Designing a minibinder against TonB

The site on the energy transducer TonB from Gemmatimonadota posed a mixed chemical problem. A proline-rich loop offered nonpolar surface but few backbone hydrogen-bond donors, a neighboring strand offered an edge for backbone pairing, and charged side chains lay among the hydrophobic ones.

Target sequence: MTHRTLGIIAVLLLACQSAPAAEGTFTPAMPIEPQDPIPYPPSLFAAGIEGEVMLYLVVDSSGAVIPDSTRVATASGHAEFDAAALQAAPALRFTPARRGDTAVAAPIQVPIHFTLPDSLRPAAAQ

Starting binder, 79 residues: QELLLSVKRNGWRLYFYRFRSREDDEDREAYKLEIYTPGGLSMIQVFPSKEDYEYFRRMVRNGEYLPEDEDEEIEEYEQ

Structure prediction before any mutation:
């Protein structure tokens, strides 16, 4: 009953995988810069529509995204944004989370922003 | 959605939150860190336990995780 409405908690429990008693402190994964820009869906770009997709995904002990772990935690309201974010997730890179000195898989959430640039450039920025 | 600690250090921005919600008369807490890199990438880590969260928050607060710099800003909020 209350369990279904605990989507956030259920996601956390799934991601934590009932790991055994941990030895050492937990340190989170961290995004690695630079990363390639995520392609803006052309139809939404032409329509002047912006949005944000919150992804849930799992970073493995090598810092890579586990391919089948990615899902939309909070949809943007536009399926093309959601699809573009999901398609970009495998290319994201992180330093892995750690338990003490041991790299461990860990779930994270990643906000993907689709904002219209006045003009734009990439570089190490954003 | 309660901000507990804000750290700006070496271009990184770290925001430590406690999130509380109620579902069917059950109270739930989650402990989250929002991380922003100097280049603007971001992610959210939900910690496996309150103890892990508090330990890491203390490490960051004390300069034990990210190098301190002369322009860092640290704000701790009342709990």
């Amino acid at each position: 009953m209350t369990h279904r409405t605990l989507g956030i908690i259920a996601v956390l429990l799934l991601a934590c995988q009932s790991a055994p008693a941990a030895e050492g402190t937990f340190t989170p994964a961290m995004p690695i810069e630079p990363q390639d820009p995520i392609p803006y869906p052309p139809s939404l770009f032409a329509a002047g529509i912006e949005g944000e997709v919150m992804l849930y995904l799992v970073v493995d002990s090598s810092g890579a995204v586990i391919p089948d772990s990615t899902r939309v935690a909070t949809a943007s309201g536009h399926a093309e944004f959601d699809a573009a974010a999901l398609q970009a997730a495998p290319a994201l890179r992180f330093t892995p989370a750690r338990r003490g000195d041991t790299a461990v898989a860990a779930p994270i959430q990643v906000p993907i922003h689709f904002t219209l640039p006045d003009s734009l450039r990439p570089a190490a920025a954003q | 959605q309660e901000l507990l600690l804000s750290v700006k250090r070496n271009g990184w921005r770290l925001y430590f939150y406690r999130f509380r919600s109620r579902e069917d008369d059950e109270d739930r807490e989650a402990y989250k860190l929002e991380i922003y890199t100097p280049g603007g990438l971001s992610m959210i880590q939900v910690f496996p336990s309150k103890e892990d969260y508090e330990y890491f928050r203390r490490m960051v607060r004390n300069g034990e995780y990210l190098p301190e710099d002369e322009d860092e800003e640290i704000e701790e909020y009342e709990q």

All structures and outcomes here were predicted by models, and none was tested experimentally. Initially, the binder's fourth strand paired with target Gln109, while its sheet and helix covered much of the target loop from Thr25 to Gln35. Each candidate was made from the best design so far, the baseline, and compared with it. Edits always refer to binder residues.

1. Gly40Gln added a side chain in strand 4, where glycine had only grazed target Glu33. Applied to this binder, the edit was predicted to be neutral for binding. Glutamine also just brushed Glu33, apparently adding nothing useful, and the baseline stayed.

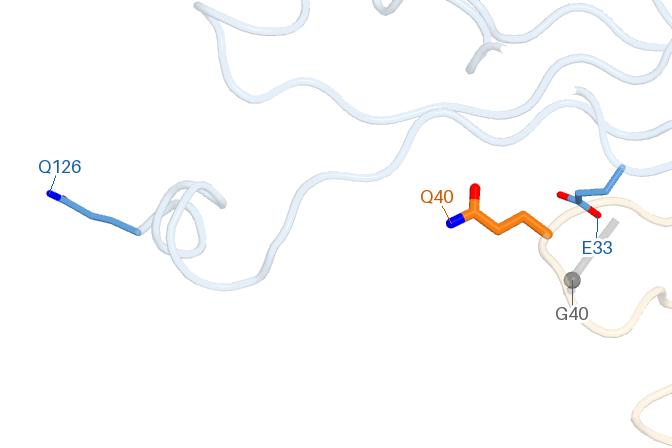
Gly40Gln near target Glu33 and Gln126, with the old residue gray, the new one orange and target residues blue. The close-ups each come from a single predicted structure, whose polar contacts are dashed; the text goes by what most predictions agree on, which may be fewer bonds.

2. Arg28Met + Leu33Arg + Ile44Tyr altered strands 3 and 4. Arg28 had no lasting target contact, Leu33 skimmed target Pro28, and Ile44 lay against target Met54 while pairing with the Gln109 backbone. With these installed, the design was expected to be an equivalent binder, and it was not kept. Arg33 met target Pro28 and hydrogen-bonded to the Ala29 backbone, while Tyr44 retained the old contacts and added target Pro111. Why the extra contacts brought no gain was unclear.

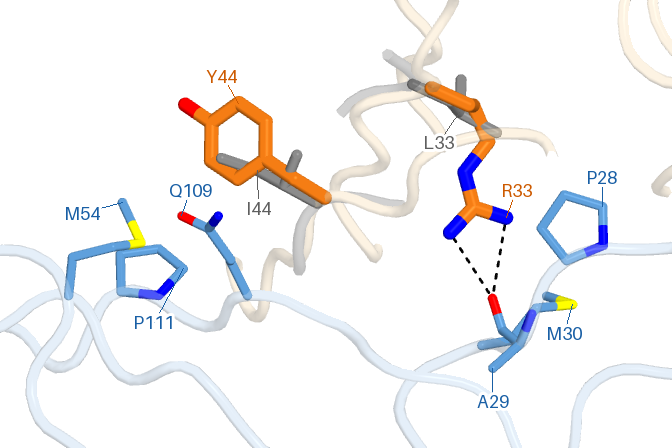
Ile44Tyr and Leu33Arg with target Pro28, Ala29, Met54, Gln109 and Pro111.

3. Ser42Gly removed a small polar side chain from strand 4, where it had lightly touched target Pro31, Val110 and Pro111. The computed call was better, and this became the baseline. Gly42 only grazed Val110 and Pro111. Binder Leu33 settled onto target Pro28, while binder Leu41 and Met43 lost target Glu33 and Met30, respectively. These contacts did not explain the gain, though glycine may have let the strand seat more comfortably.

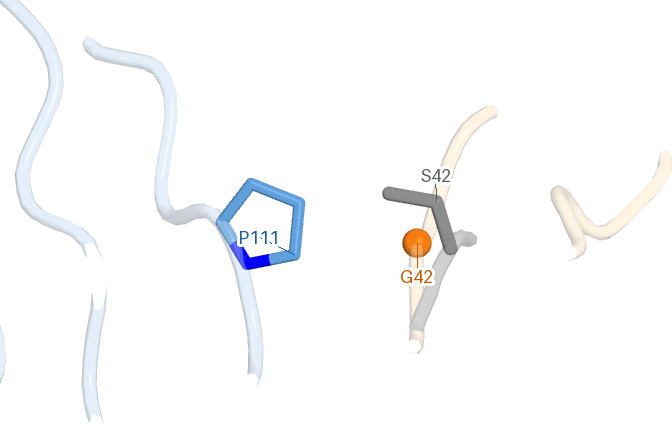
Ser42Gly beside target Pro111.

4. Glu72Asp shortened an acidic loop residue that had no persistent contact with TonB. In the model, the variant looked like neither a better nor a worse binder than the baseline, which stood. Asp72 also stayed off the interface, so the target probably saw little change.

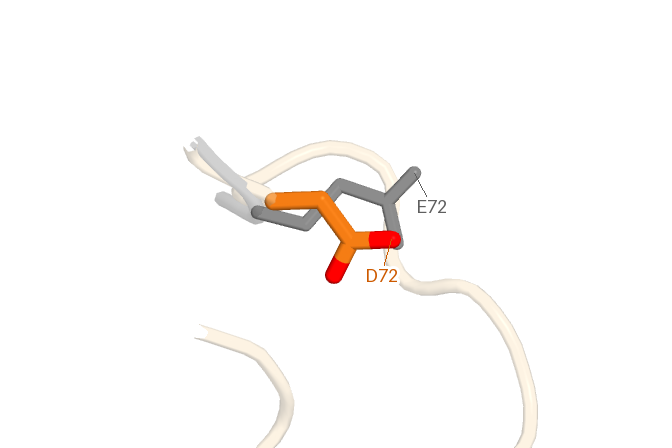
Glu72Asp, with no target residue near enough to be drawn.

5. Phe56Met replaced an aromatic ring in the helix that had rested on target Thr27 and Pro28. The edit was predicted to be strongly detrimental to binding and was discarded. Met56 reached only Pro28. Binder Leu33 and Phe47 lost packing against the target loop, and binder Gln45 lost its hydrogen bond to the target Ala29 backbone. A flexible thioether probably supported this cluster less well than the phenyl ring had.

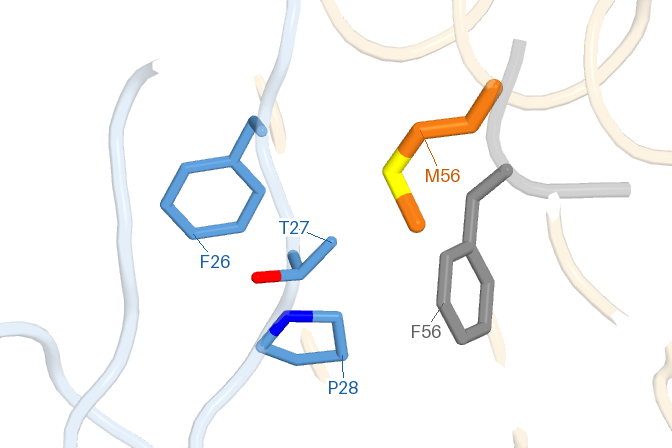
Phe56Met with target Phe26, Thr27 and Pro28.

6. Thr37His + Gln45Tyr + Asp52His changed polar interface residues. Thr37 had touched target Pro31 and hydrogen-bonded to Glu33, Gln45 had bonded to the target backbone at Ala29 and Pro107, and Asp52 had formed a salt bridge with target Arg99. With these installed, the design was expected to be a far inferior binder and was dropped. No reliable bound arrangement emerged. Disrupted polar pairing was a plausible cause, but no single edit could be blamed.

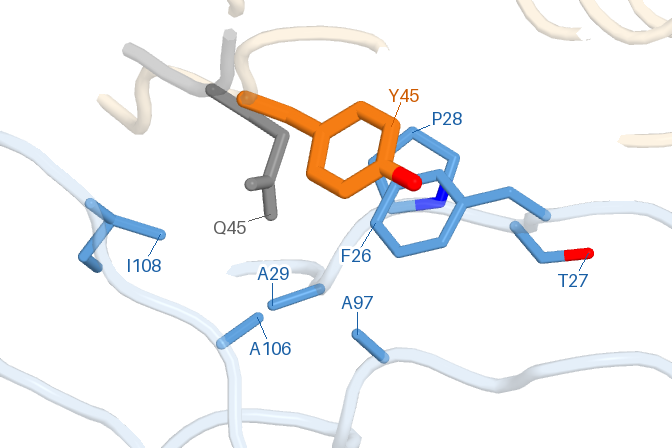
Gln45Tyr, with the variant laid onto the earlier design's pose, near target Phe26, Pro28, Ala29 and Ile108.

7. Pro48Leu + Asp52Ser + Tyr65Trp involved the helix and loops. Pro48 and Asp52 had leaned on target Phe26, Asp52 also pairing with target Arg99, and Tyr65 had covered target Thr27 and Met30. The predicted call was far worse, so the baseline held. The variant could not be placed on TonB with confidence. Losing the aspartate's charge or the proline's rigidity might have mattered, as might the bulkier indole.

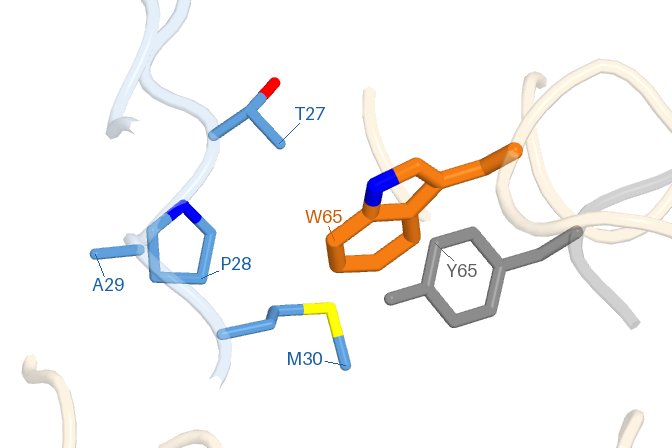
Tyr65Trp with target Thr27, Pro28, Ala29 and Met30.

8. Leu33Met + Gly42Lys + Ile44Val changed sheet residues that had, respectively, contacted target Pro28, skimmed target Val110 and Pro111, and rested on target Met54. The modelled variant looked like a worse binder than the baseline and was set aside. Met33 kept Pro28 and Lys42 reached Pro111. Val44 preserved backbone pairing with target Gln109 but lost Met54, and binder Gln45 lost its bond to target Ala29. Shorter reach at position 44 or added bulk at 42 could have been responsible.

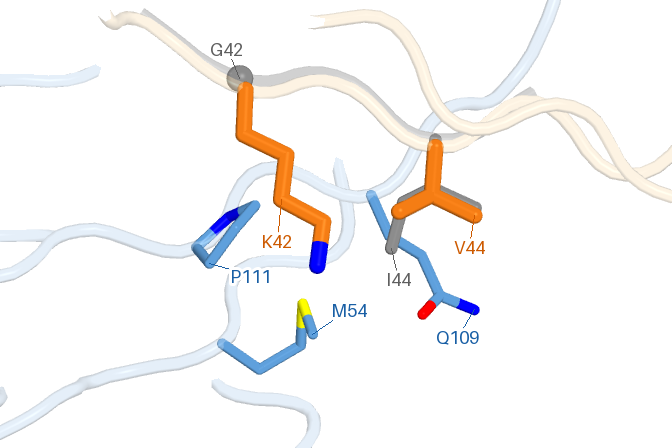
Ile44Val and Gly42Lys with target Met54, Gln109 and Pro111.

9. Trp12Arg + Leu33Val + Leu41Phe replaced residues lying against target Met30, Pro28 and Pro31, respectively. Together the edits were predicted to be neutral for binding, and they were not retained. Arg12 still met Met30, Val33 scarcely reached Pro28, and Phe41 added target Leu92, Phe94 and Val110. Binder Gln45 again lost its bond to target Ala29. Gains and losses may have cancelled.

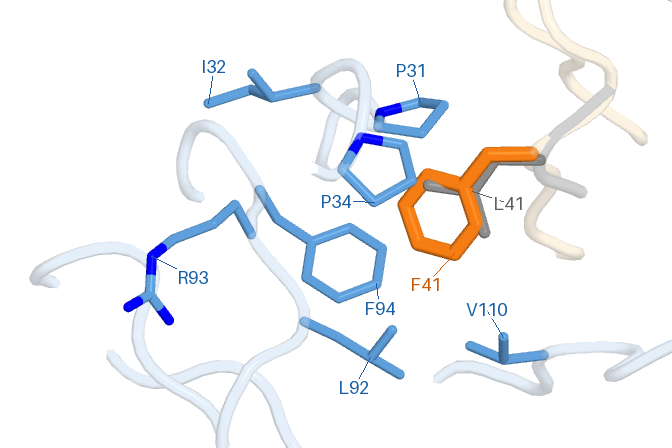
Leu41Phe among target Pro31, Leu92, Phe94 and Val110.

10. Ile44Gln + Pro48Leu + Asp52Glu altered the binder's partners for target Met54, Phe26 and Arg99. With these in place, the design was expected to bind far less well, and it was rejected. Its position on the target was too uncertain to assign contacts. Keeping a negative charge at position 52 was not enough in this combination, perhaps because the longer acid, the polar glutamine or the altered loop fitted poorly.

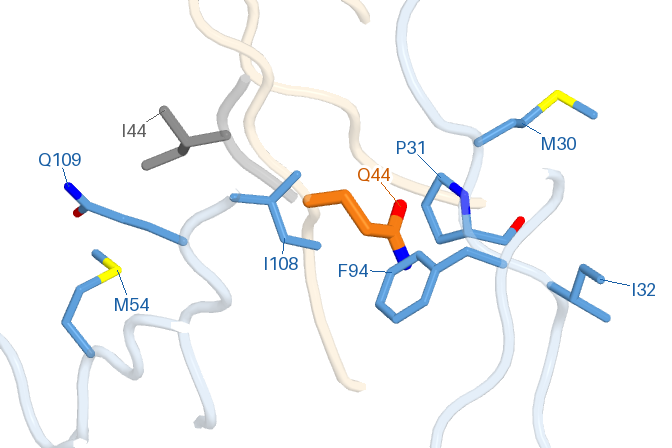
Ile44Gln, with the variant laid onto the earlier design's pose, near target Met30, Met54, Ile108 and Gln109.

11. Tyr36Phe + Ile44Met + Phe47Tyr made chemically modest swaps. Tyr36 had brushed target Pro111 and His113, Ile44 had engaged target Met54 and Gln109, and Phe47 had covered target Phe26 and Pro28. The computed call was far worse, leaving the baseline in place. The binder shifted: Phe36 lost contact, Tyr47 only grazed Gln109, and Met44 moved onto target Met30, Pro31, Ile108 and Val110. Binder Gln45 took over the backbone pairing with Gln109, suggesting that the strand had slipped into a less favorable register.

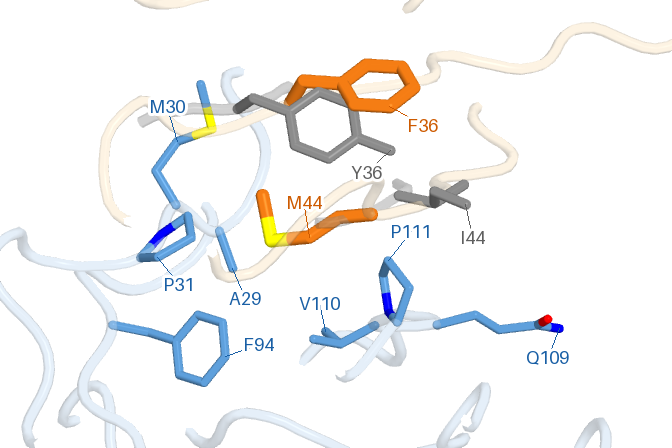
Ile44Met and Tyr36Phe with target Met30, Pro31, Gln109, Val110 and Pro111.

12. Leu41Phe + Tyr53Phe + Tyr65Phe introduced three phenylalanines. Leu41 had touched target Pro31, Tyr53 had no stable target partner, and Tyr65 had lain over target Thr27 and Met30. In the prediction, the variant looked like a better binder than the baseline and replaced it. Phe41 nestled among target Pro31, Ile32, Pro34, Leu92, Phe94 and Val110. Phe53 stayed off the interface, Phe65 kept Met30, and binder Met43 regained Met30. Fuller coverage of the hydrophobic patch by Phe41 was a plausible explanation, but that edit was never isolated and had brought no net gain in candidate 9.

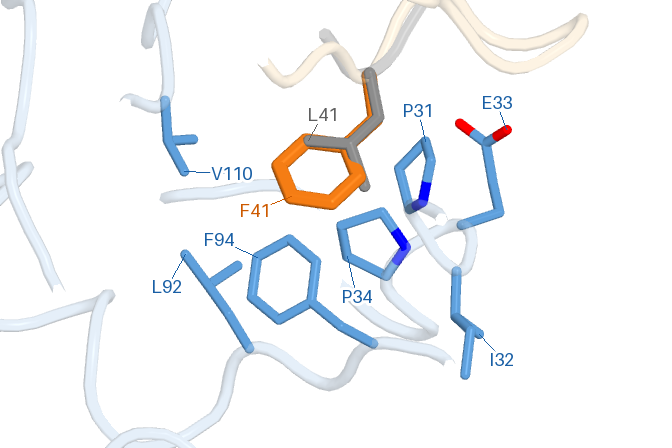
Leu41Phe with target Pro31, Ile32, Pro34, Leu92, Phe94 and Val110.

13. Phe41Met + Phe47Tyr + Phe56Ala changed the ring in that patch, the ring over target Phe26 and Pro28, and the helix ring on Pro28. The set was predicted to be detrimental to binding and was not adopted. Met41 gained target Gln35 but lost Ile32, Pro34 and Val110. Tyr47 kept only Phe26, and Ala56 made no lasting contact. Reduced nonpolar coverage probably contributed, although binder Phe65 picked up target Thr27 and Pro28.

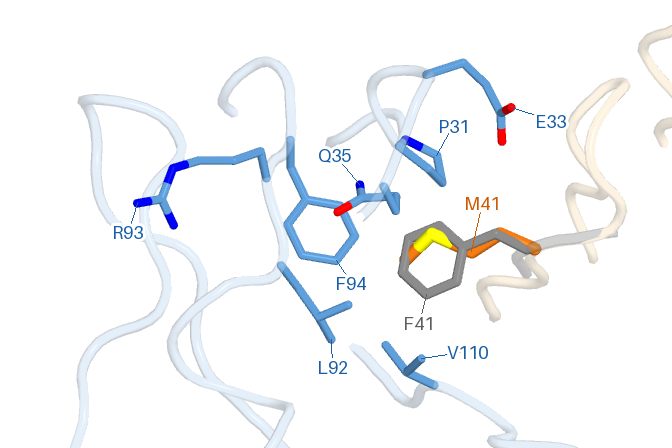
Phe41Met with target Pro31, Gln35, Leu92 and Phe94.

14. Tyr36His + Met43Trp + Ile44Ala redistributed bulk across the sheet. Tyr36 had rested on target Pro111, Met43 among target Ala29, Met30, Pro31, Phe94 and Ile108, and Ile44 on target Met54. With these installed, the design was expected to be a much poorer binder and was discarded. Trp43 hydrogen-bonded to the Ala29 backbone but lost Phe94 and Ile108. His36 disengaged, and Ala44 retained only backbone pairing. The rigid indole may have been unable to reach where methionine had, with the other edits adding to the packing loss.

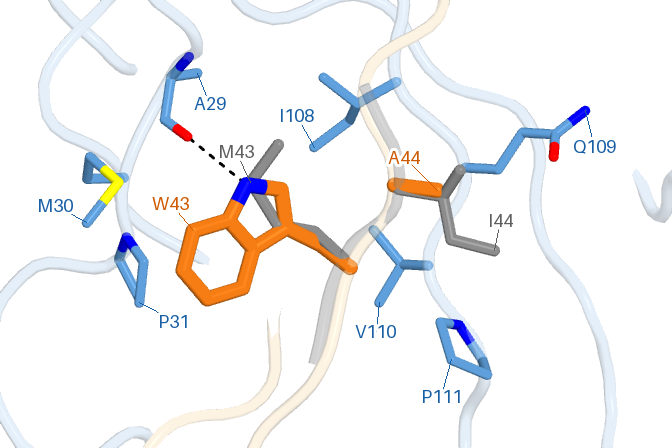
Met43Trp and Ile44Ala with target Ala29, Met30, Pro31, Ile108 and Gln109.

15. Thr37Trp replaced the strand 3 threonine that had contacted target Pro31 and hydrogen-bonded to target Glu33. The predicted call was far worse, and threonine stayed. Trp37 still touched both residues, but the hydrogen bond disappeared, as did the one from the binder Gly39 backbone to Glu33. Extra bulk apparently could not replace well-placed polar partners for the glutamate.

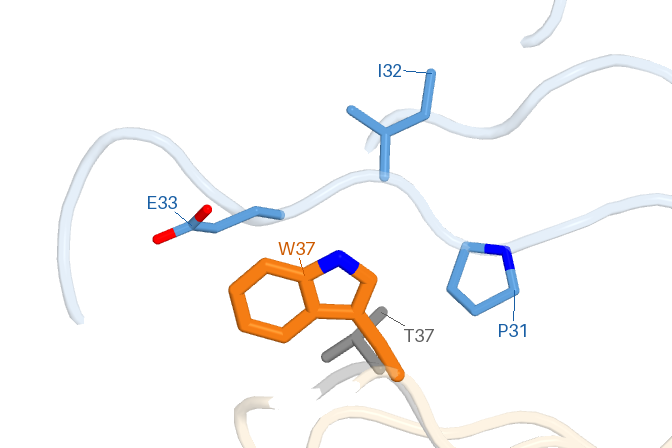
Thr37Trp with target Pro31, Ile32 and Glu33.

16. Glu51Ala removed a charge from a helix position with no sustained target contact. The modelled variant looked no stronger or weaker a binder than the baseline and was not carried forward. Ala51 likewise stayed clear of TonB, suggesting that this charge mattered little to the interface.

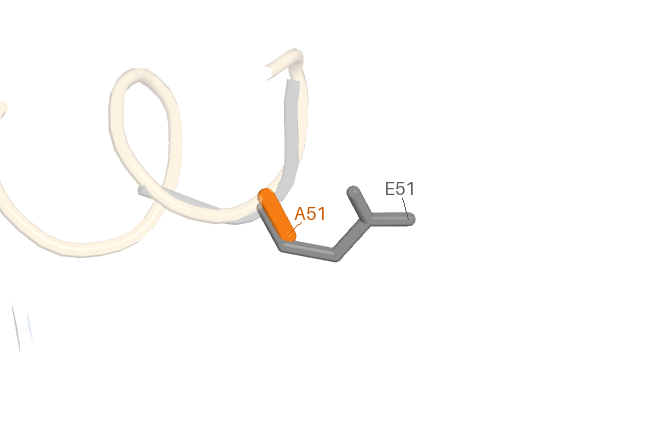
Glu51Ala, with no target residue close enough to show.

17. Phe47Tyr + Phe56Tyr + Leu66Tyr introduced three tyrosines. Phe47 had contacted target Phe26 and Pro28, Phe56 had contacted Pro28, and Leu66 had just reached target Met30. The edits were predicted to be severely detrimental to binding and were rejected. The binder moved, putting Tyr47 on target Gln109, Tyr56 on target Phe26 through Pro28, and Tyr66 on target Thr25. Binder Phe41 lost target Ile32, Pro34 and Leu92, so the new contacts seemed to come at the expense of the hydrophobic patch.

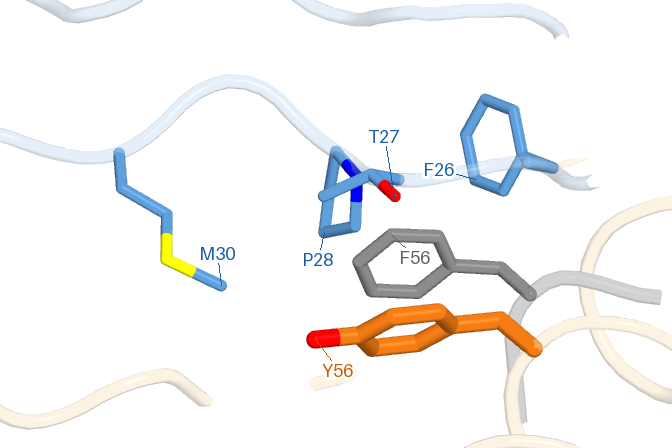
Phe56Tyr, with the old binder laid onto the new pose, near target Phe26, Thr27, Pro28 and Met30.

The best design overall was candidate 12, which carried Leu41Phe + Ser42Gly + Tyr53Phe + Tyr65Phe. It was predicted to bind better than the starting design, and its interface was modelled with confidence.

Final sequence: QELLLSVKRNGWRLYFYRFRSREDDEDREAYKLEIYTPGGFGMIQVFPSKEDFEYFRRMVRNGEFLPEDEDEEIEEYEQ

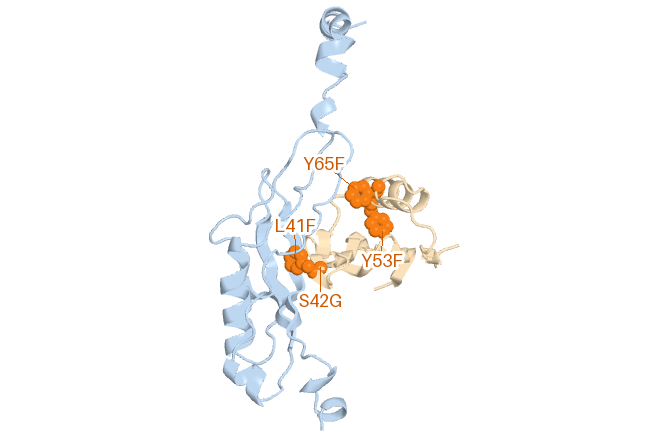
The whole final complex, with the target pale blue, the binder pale orange and side chains that differ from the start as orange spheres.

The predictions favored a binder whose fourth strand paired with target Gln109 through position 44 and presented fitted hydrophobic side chains. Binder Phe41 covered the patch around target Leu92 and Phe94, and binder Met43 spanned target Pro31 and Ile108. Position 44 did best with a residue that reached target Met54, as isoleucine and tyrosine did. Glycine at binder position 42 was the only improvement isolated by a single edit.

Along the target loop, the models favored binder Phe47 and Phe56 against target Phe26 to Pro28, with binder Phe65 on target Met30. They also favored keeping the polar pairings: binder Thr37 and Gly39 with target Glu33, binder Gln45 with the target backbone, and binder Asp52 with target Arg99. Support for the last two came from changes that disturbed other contacts as well.

The clearest edits to avoid were Thr37Trp and Phe56Met, each predicted to be very costly alone. Phe47Tyr, Pro48Leu, Met43Trp and replacements of Asp52 appeared only in losing combinations, which made them suspect without establishing their individual effects. Edits at peripheral binder positions 40, 51 and 72 changed little, and added contacts were no guarantee of better predicted binding, especially when the binder shifted to make them.